# Mutating a minibinder against a four helix bundle protein

The target is a four helix bundle protein from the Bacteroidota/Chlorobiota group.

Target sequence: MAISKSSNLEQRLIEFCVLLAELIPELPQTRIGNYIADHLVRSGFSPSFNYAEAQDAESRHDFIHKLKVVLKELRESLVALKITYRLHLVKSEVKVVAAIKETNELVSIFVASVRTARSHSGPKSDS

Starting binder sequence: SRKRLEKIFEKIAEELKEKKSPEFLKILFERLKRGLFNDDGNSSTLDYAFPKLIEMLEELIEKKEKKK

The two are predicted to dock like this:
């Protein structure tokens, strides 16, 4: 149950990738469906990859920058998922609602993480 | 680091391998490939990550098709 904070969040972002990977193939082969799929592929997978890169950041500024990229991509995913839901682009509507809820929760987490990293005088600081 | 990213790829691939048909994975594979070609210059992590994930998914599709 309790894992290190960074490992728990990393795993949660991986599960988010899988959830979106399950939705993306359901999008129709139409102009709007392909547009949403192209967008979600990037914005849905980017958070896990950029968070992983943040764990190896060489400075506090680099760390904060990568967290901001994660936050930006999560917000873009949220917009794309809301469009998917509103236009009924996939059959798994319960899964889309779950994805929207998870995205909102992840946004809240990363807003707090950015705020903490900016105010933190922890064991490592920018050079 | 590339080691941490590769670990993430493996976890994603494992969850998909256990649950999805070859036909599902082919559609996902094609959509991931299209995302790779959208080069906006601020996706350096994705430049490395997507080709590796795509390679792993391609191997999964081939393995499942050979079973049939």
């Amino acid at each position: 149950m309790a894992i290190s904070k960074s490992s728990n969040l990393e795993q949660r972002l991986i599960e988010f990738c899988v959830l979106l990977a399950e939705l993306i193939p359901e999008l129709p082969q139409t102009r709007i469906g392909n547009y949403i799929a192209d967008h979600l592929v990037r914005s849905g997978f980017s958070p896990s990859f950029n968070y992983a890169e943040a764990q190896d950041a060489e400075s506090r500024h680099d760390f904060i920058h990568k967290l901001k990229v994660v936050l930006k991509e999560l917000r873009e995913s949220l917009v794309a998922l809301k469009i998917t839901y509103r236009l009924h682009l996939v059959k798994s509507e319960v899964k889309v609602v779950a994805a929207i809820k998870e995205t909102n929760e992840l946004v809240s987490i990363f807003v707090a993480s950015v705020r903490t990293a900016r105010s933190h005088s922890g064991p490592k600081s920018d050079s | 680091s590339r080691k941490r990213l590769e670990k993430i790829f493996e976890k994603i691939a494992e969850e998909l391998k256990e649950k999805k048909s070859p036909e599902f994975l082919k559609i996902l594979f094609e959509r991931l490939k299209r995302g790779l070609f959208n080069d906006d210059g601020n996706s350096s992590t994705l430049d490395y990550a997507f080709p590796k994930l795509i390679e792993m998914l391609e191997e999964l599709i081939e393995k499942k098709e050979k079973k049939k």

Every structure and every change in binding described here is a computed prediction, and none has been measured.

## Trial 1: F9L+E15K

For the F9L+E15K variant, the predicted strength of binding grows over that of the starting design. In the binder's first helix, E15 sits near the target's own E15, a pairing of like charges. Lysine turns this into a salt bridge, keeps the contact with target V18 and adds I14. Binder L9 rests against target F49, as the phenylalanine does. The charge reversal is the likelier cause, though neither mutation is tested alone. This variant becomes the parent, the design on which further mutations are made.

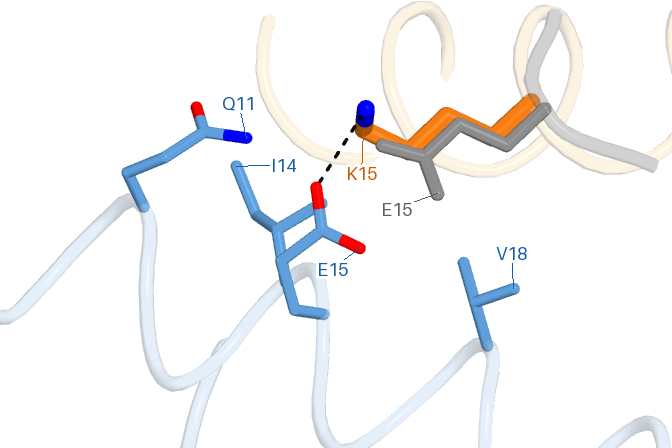
E15K, with the old side chain in gray, the new one in orange and target Q11, I14, E15 and V18 in blue. Here and below, any dashes link polar atoms that lie close in one sampled model; a bond that most other predictions lack is treated as absent in the text.

## Trial 2: L9V+I12V

The model's output for L9V+I12V is essentially unaltered binding. Both first-helix side chains get smaller, yet V9 still reaches target F49, and V12 touches target F45 as well as C17. These positions seem to tolerate a smaller hydrophobic residue. The parent is kept.

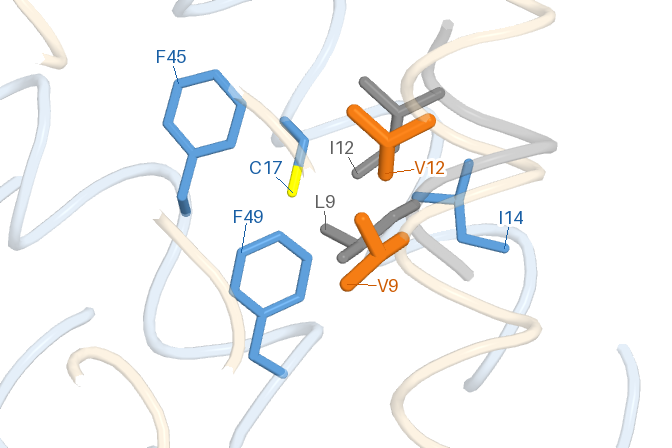
I12V and L9V beside target I14, C17, F45 and F49.

## Trial 3: R4H+I8Y

For this binder, R4H+I8Y is predicted to be binding-neutral. Early in the first helix, H4 gives up arginine's salt bridges to target E10 and D56, but hydrogen-bonds to D56 and stays against A52 and Q55. Binder Y8 extends to target S48 and A52 and hydrogen-bonds to Q55. Gains and losses may cancel, and the parent stays.

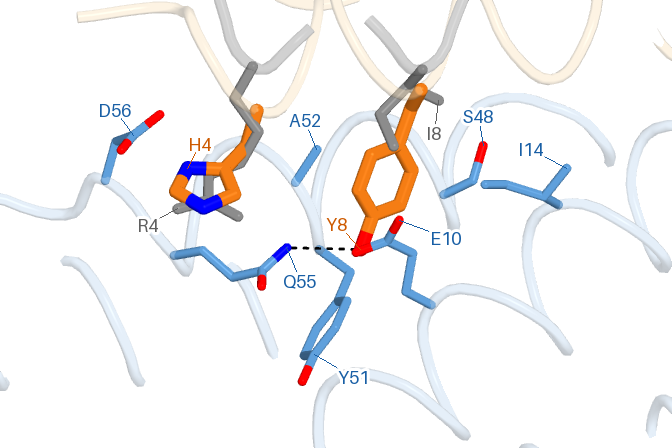
I8Y and R4H with target E10, I14, S48, A52, Q55 and D56.

## Trial 4: K11R+N42V

With K11R+N42V, the binder is expected to hold the target about as tightly as the parent does. Binder R11 remains on target I14 while adding a salt bridge to E10 and a hydrogen bond to Q11. In a binder loop, V42 loses a faint contact with target V69. The new polar bonds may gain little because they compete with water. Neither mutation is kept.

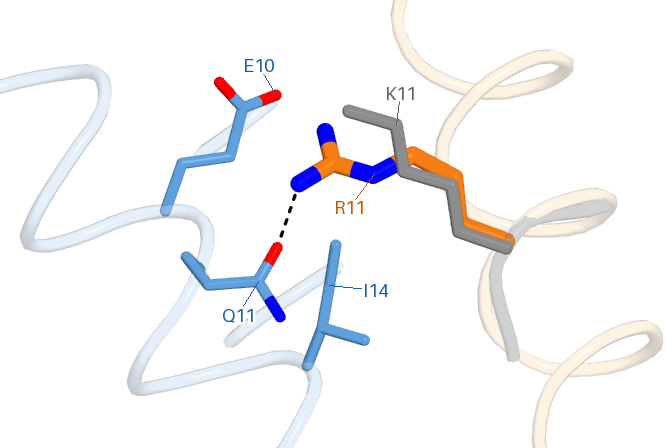
K11R next to target E10, Q11 and I14.

## Trial 5: I12N+N38R

For I12N+N38R, predicted binding strength shrinks sharply. Binder I12 lies against target C17, whereas N12 meets V18 in a shifted pose. Although R38 in the second helix forms a salt bridge with target D38, binder R4 loses its hold on target A52, Q55 and D56. Since valine is tolerated at position 12, a polar amide in a hydrophobic patch is a plausible cause. The variant is dropped.

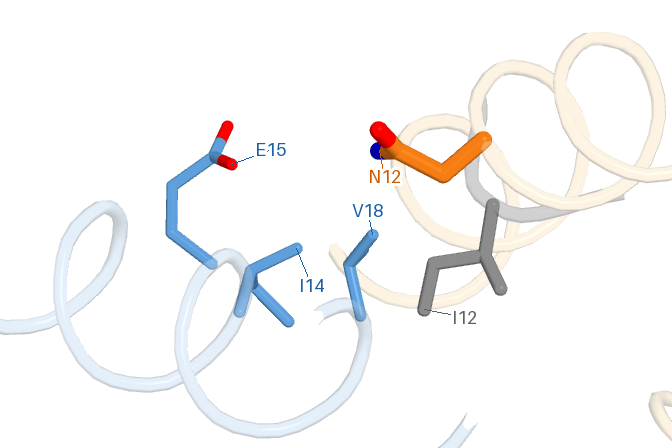
I12N near target I14, E15 and V18, with the old binder laid onto the new pose.

## Trial 6: R31Y+F50Q

The model reports much the same binding for R31Y+F50Q. In the second helix, R31 hydrogen-bonds to target N34 and the L27 backbone. Tyrosine loses those bonds, keeps target I24 and A37, and adds V41. In the third helix, Q50 gives up phenylalanine's contacts with target V41, R42, F45 and F49. A gain at position 31 could be masking a loss at 50. The parent stands.

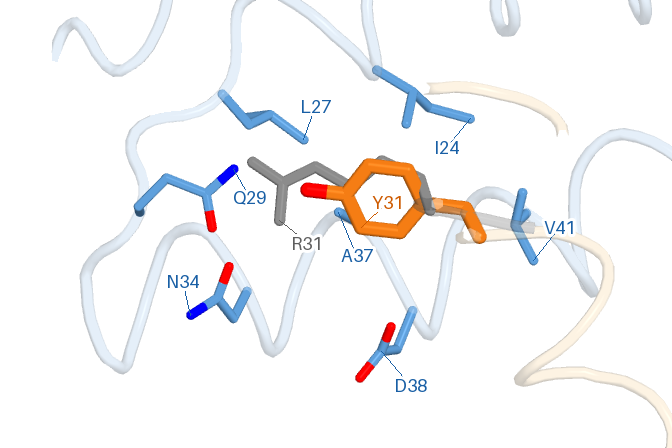
R31Y among target I24, L27, N34, A37 and V41.

## Trial 7: L5F+G41Y

L5F+G41Y is predicted to hinder binding. Binder F5 spreads from target F49 onto A52 and E53, and loop residue Y41 newly reaches target R42. Elsewhere, binder K20 loses its salt bridge to target E22, and first-helix contacts with target E10 and I14 thin out. The added bulk may disturb how the binder sits. Both mutations are discarded.

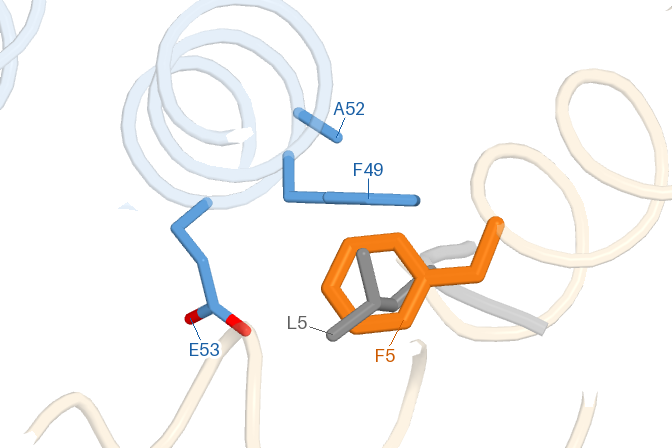
L5F against target F49, A52 and E53.

## Trial 8: I27T+E62A

I27T+E62A gives a binder modelled to be about as tight as the parent. In the second helix, threonine preserves isoleucine's contact with target P25, perhaps through its methyl group. Binder position 62, in the third helix, makes no lasting contact with either side chain. The parent is unchanged.

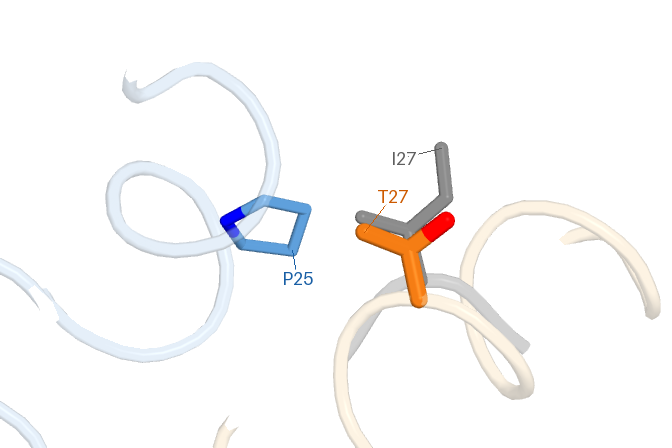
I27T beside target P25.

## Trial 9: K11Y+K20Y

For the K11Y+K20Y variant, computed binding strength falls. Binder Y11 stays on target I14 and hydrogen-bonds to Q11. In the loop after the first helix, Y20 replaces lysine's salt bridge to target E22 with a hydrogen bond. Removing positive charges opposite this acidic target helix may be the cost, even though binder K19 picks up a bridge to target E22. The parent is retained.

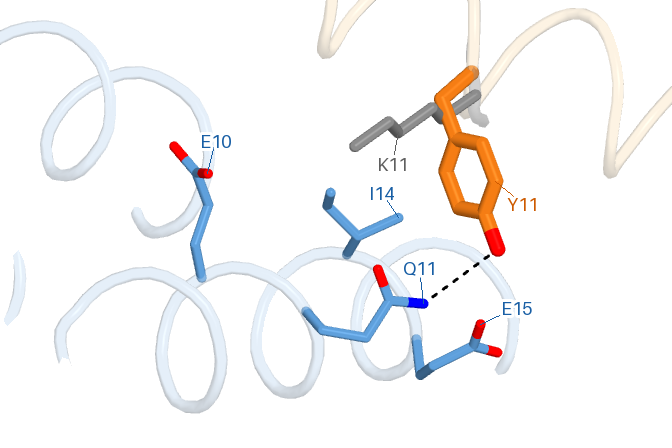
K11Y with target E10, Q11, I14 and E15.

## Trial 10: R4W+R34K

The model's output for R4W+R34K is impaired binding. Binder W4 touches only target Q55, losing A52 and the salt bridges to E10 and D56. In the second helix, K34 merely grazes target N34 and D38, and arginine's bridge to D38 is gone. The loss of ion pairs at both sites offers a likely explanation, and the variant is set aside.

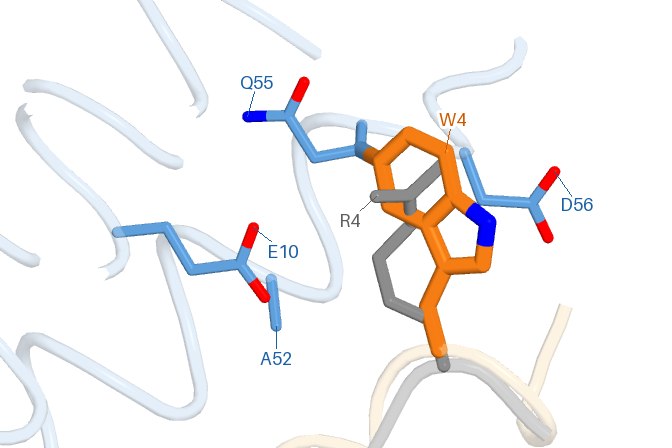
R4W near target E10, A52, Q55 and D56.

## Trial 11: G35A+D40N

G35A+D40N is binding-neutral in the prediction. The methyl group of binder A35 firms up a glancing contact with target V41, while loop residue N40 loses a weak one with target R42. Binder L32 also slips off target F45. These small changes appear to balance, and neither mutation is carried forward.

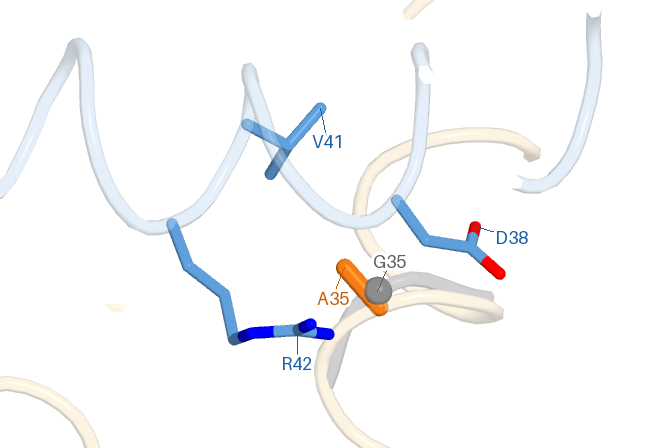
G35A facing target D38, V41 and R42.

## Trial 12: K19V+R34N

With K19V+R34N, expected binding is about as tight as the parent's. At the end of the first helix, V19 loses a marginal contact with target E22. Binder N34 gives up the salt bridge to target D38, but binder N38 gains a hydrogen bond there and may compensate. That this bridge is dispensable points toward R4W as the larger problem in trial 10. The parent remains.

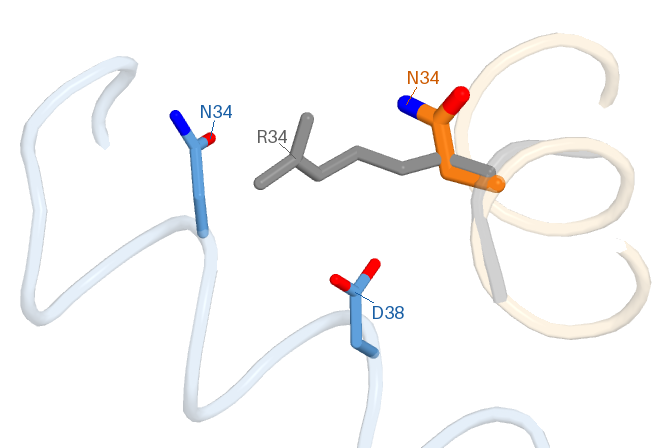
R34N opposite target N34 and D38.

## Trial 13: F24L+R31E

For F24L+R31E, the predicted strength of binding persists. In the second helix, L24 keeps target P25 but leaves E22. Binder E31 retains only target I24 from arginine's contacts and brings a negative charge near target D38. The contacts do not readily explain this tolerance, although the first helix gains a little against target I14 and A52. The parent is kept.

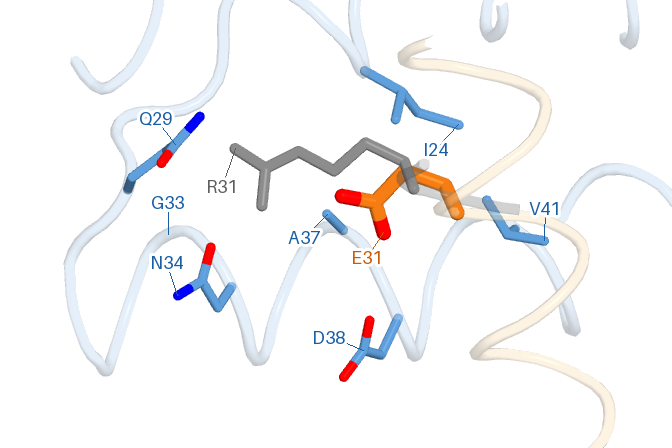
R31E among target I24, N34, A37, D38 and V41.

## Trial 14: L16I+L28F

The model returns roughly unaltered binding for L16I+L28F. Binder I16 settles against target A21 and F45, where leucine only brushes V18 and A21. Binder F28 adds target F45 to its contacts with A21 and P25. Meanwhile binder L32 loses target V41 and F45, so hydrophobic contact seems mostly to be redistributed. Neither mutation is adopted.

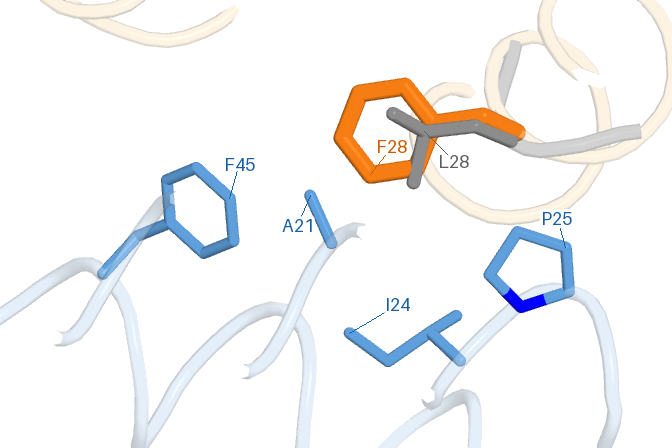
L28F with target A21, I24, P25 and F45.

## Trial 15: L9D+L53M

For this binder, L9D+L53M hinders predicted binding. The partners stay the same: binder position 9 meets target F49, and position 53 in the third helix meets target F45. Phenylalanine, leucine and valine are all accommodated at 9, so pressing a carboxylate against an aromatic ring is the likely penalty, though methionine may contribute. The variant is dropped.

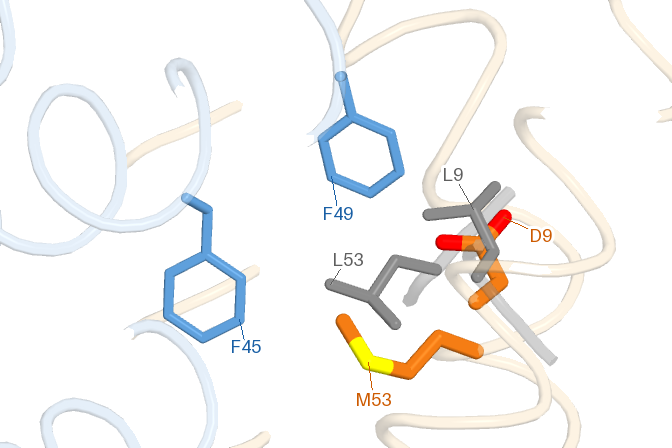
L53M and L9D beside target F45 and F49.

## Trial 16: I8V+L46E

I8V+L46E yields a binder predicted to be tighter than the parent. Binder V8 keeps target E10 and I14 and adds S48, perhaps because a smaller residue lets the helix sit closer. In the third helix, E46 trades leucine's contact with target F49 for hydrogen bonds to S46 and N50, despite the like charge of target E73 nearby. Either mutation could be responsible, and both pass into the new parent.

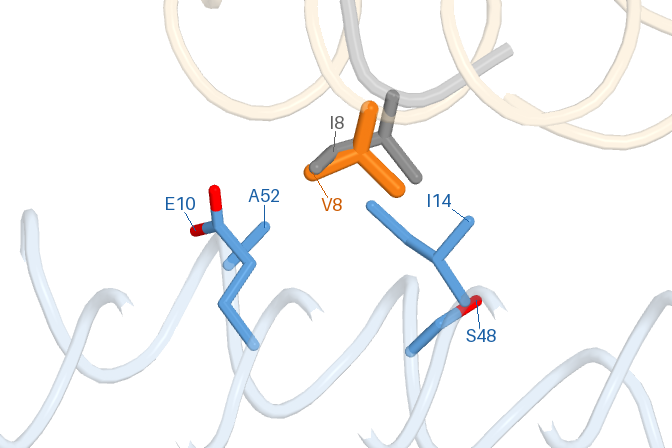
I8V among target E10, I14, S48 and A52.

## Trial 17: R34N+N42E

For the R34N+N42E variant, modelled binding strength holds steady. Binder R34 leans on target N34 and forms a salt bridge with D38, whereas the shorter asparagine scarcely reaches D38. Binder loop position 42 has no stable partner before or after. As in trial 12, the bridge looks optional. The parent stays.

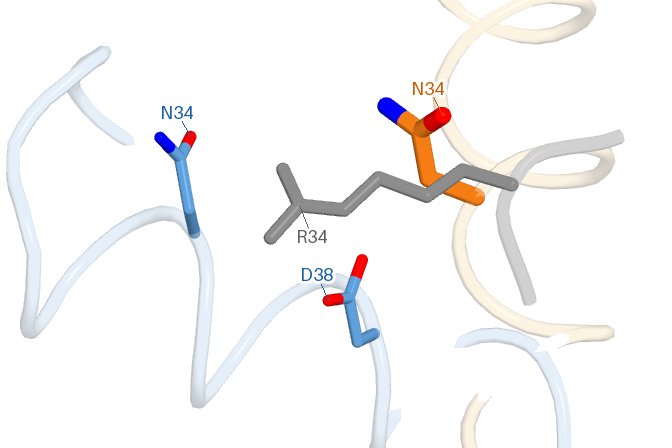
R34N alongside target N34 and D38.

## Trial 18: S1M+R31T

The model's output for S1M+R31T is improved binding. Binder T31 sheds arginine's hydrogen bonds to target L27 and N34 and nestles against I24, A37 and now V41. Binder I12 and L28 both gain contact with target F45, suggesting that a compact residue at 31 allows a closer fit. Neither S1 nor M1 steadily engages the target, so R31T is the likelier contributor, though it is not isolated. Both mutations are kept.

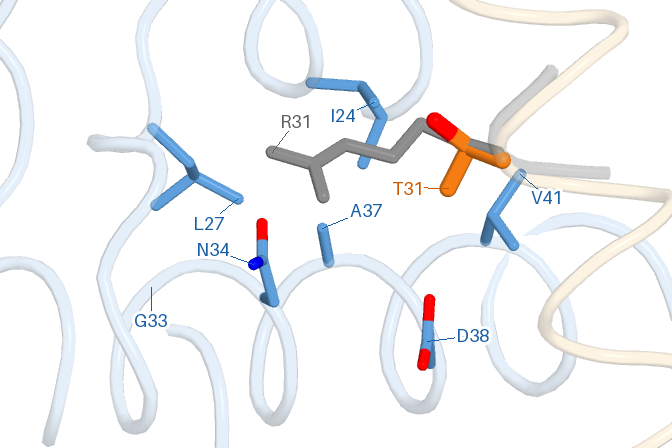
R31T with target I24, L27, N34, A37 and V41.

## The final design

The best design carries S1M+I8V+F9L+E15K+R31T+L46E. Its predicted binding is far better than that of the start, and its interface is modelled with confidence.

Final sequence: MRKRLEKVLEKIAEKLKEKKSPEFLKILFETLKRGLFNDDGNSSTEDYAFPKLIEMLEELIEKKEKKK

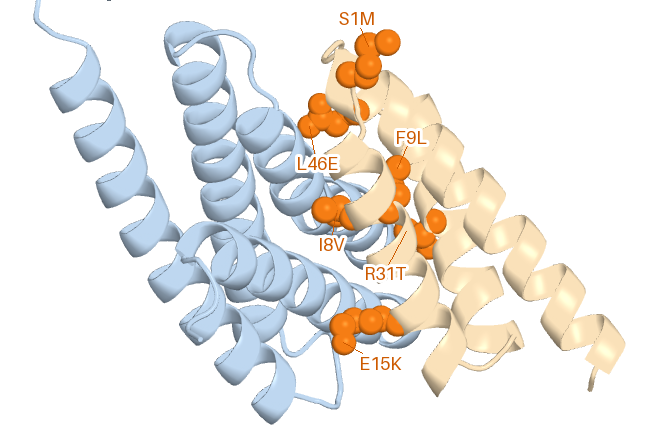
The whole final complex, with the target in pale blue, the binder in pale orange and side chains that differ from the start as orange spheres.

## What this target wants from a binder

The predictions favor a hydrophobic center over target F45 and F49, supplied by binder L5, L9, I12, L28, A49, F50 and L53, with F24 and I27 covering target P25. They also favor compact residues at binder positions 8 and 31: valine between target I14 and A52, and threonine against target I24, A37 and V41.

Around that center, the favored design meets the target's acidic residues with positive charges. Binder K15 pairs with target E15, R4 and K11 with target E10, K20 with target E22, and R2 with target E53. Binder E46 offers hydrogen bonds to target S46 and N50, while the salt bridge from binder R34 appears expendable.

Because the mutations come in pairs, the warnings are inferences. The predictions disfavor polar or charged residues at binder positions 9 and especially 12, aromatic replacements for R4 or for K11 and K20 together, and added bulk at positions 5 and 41 together.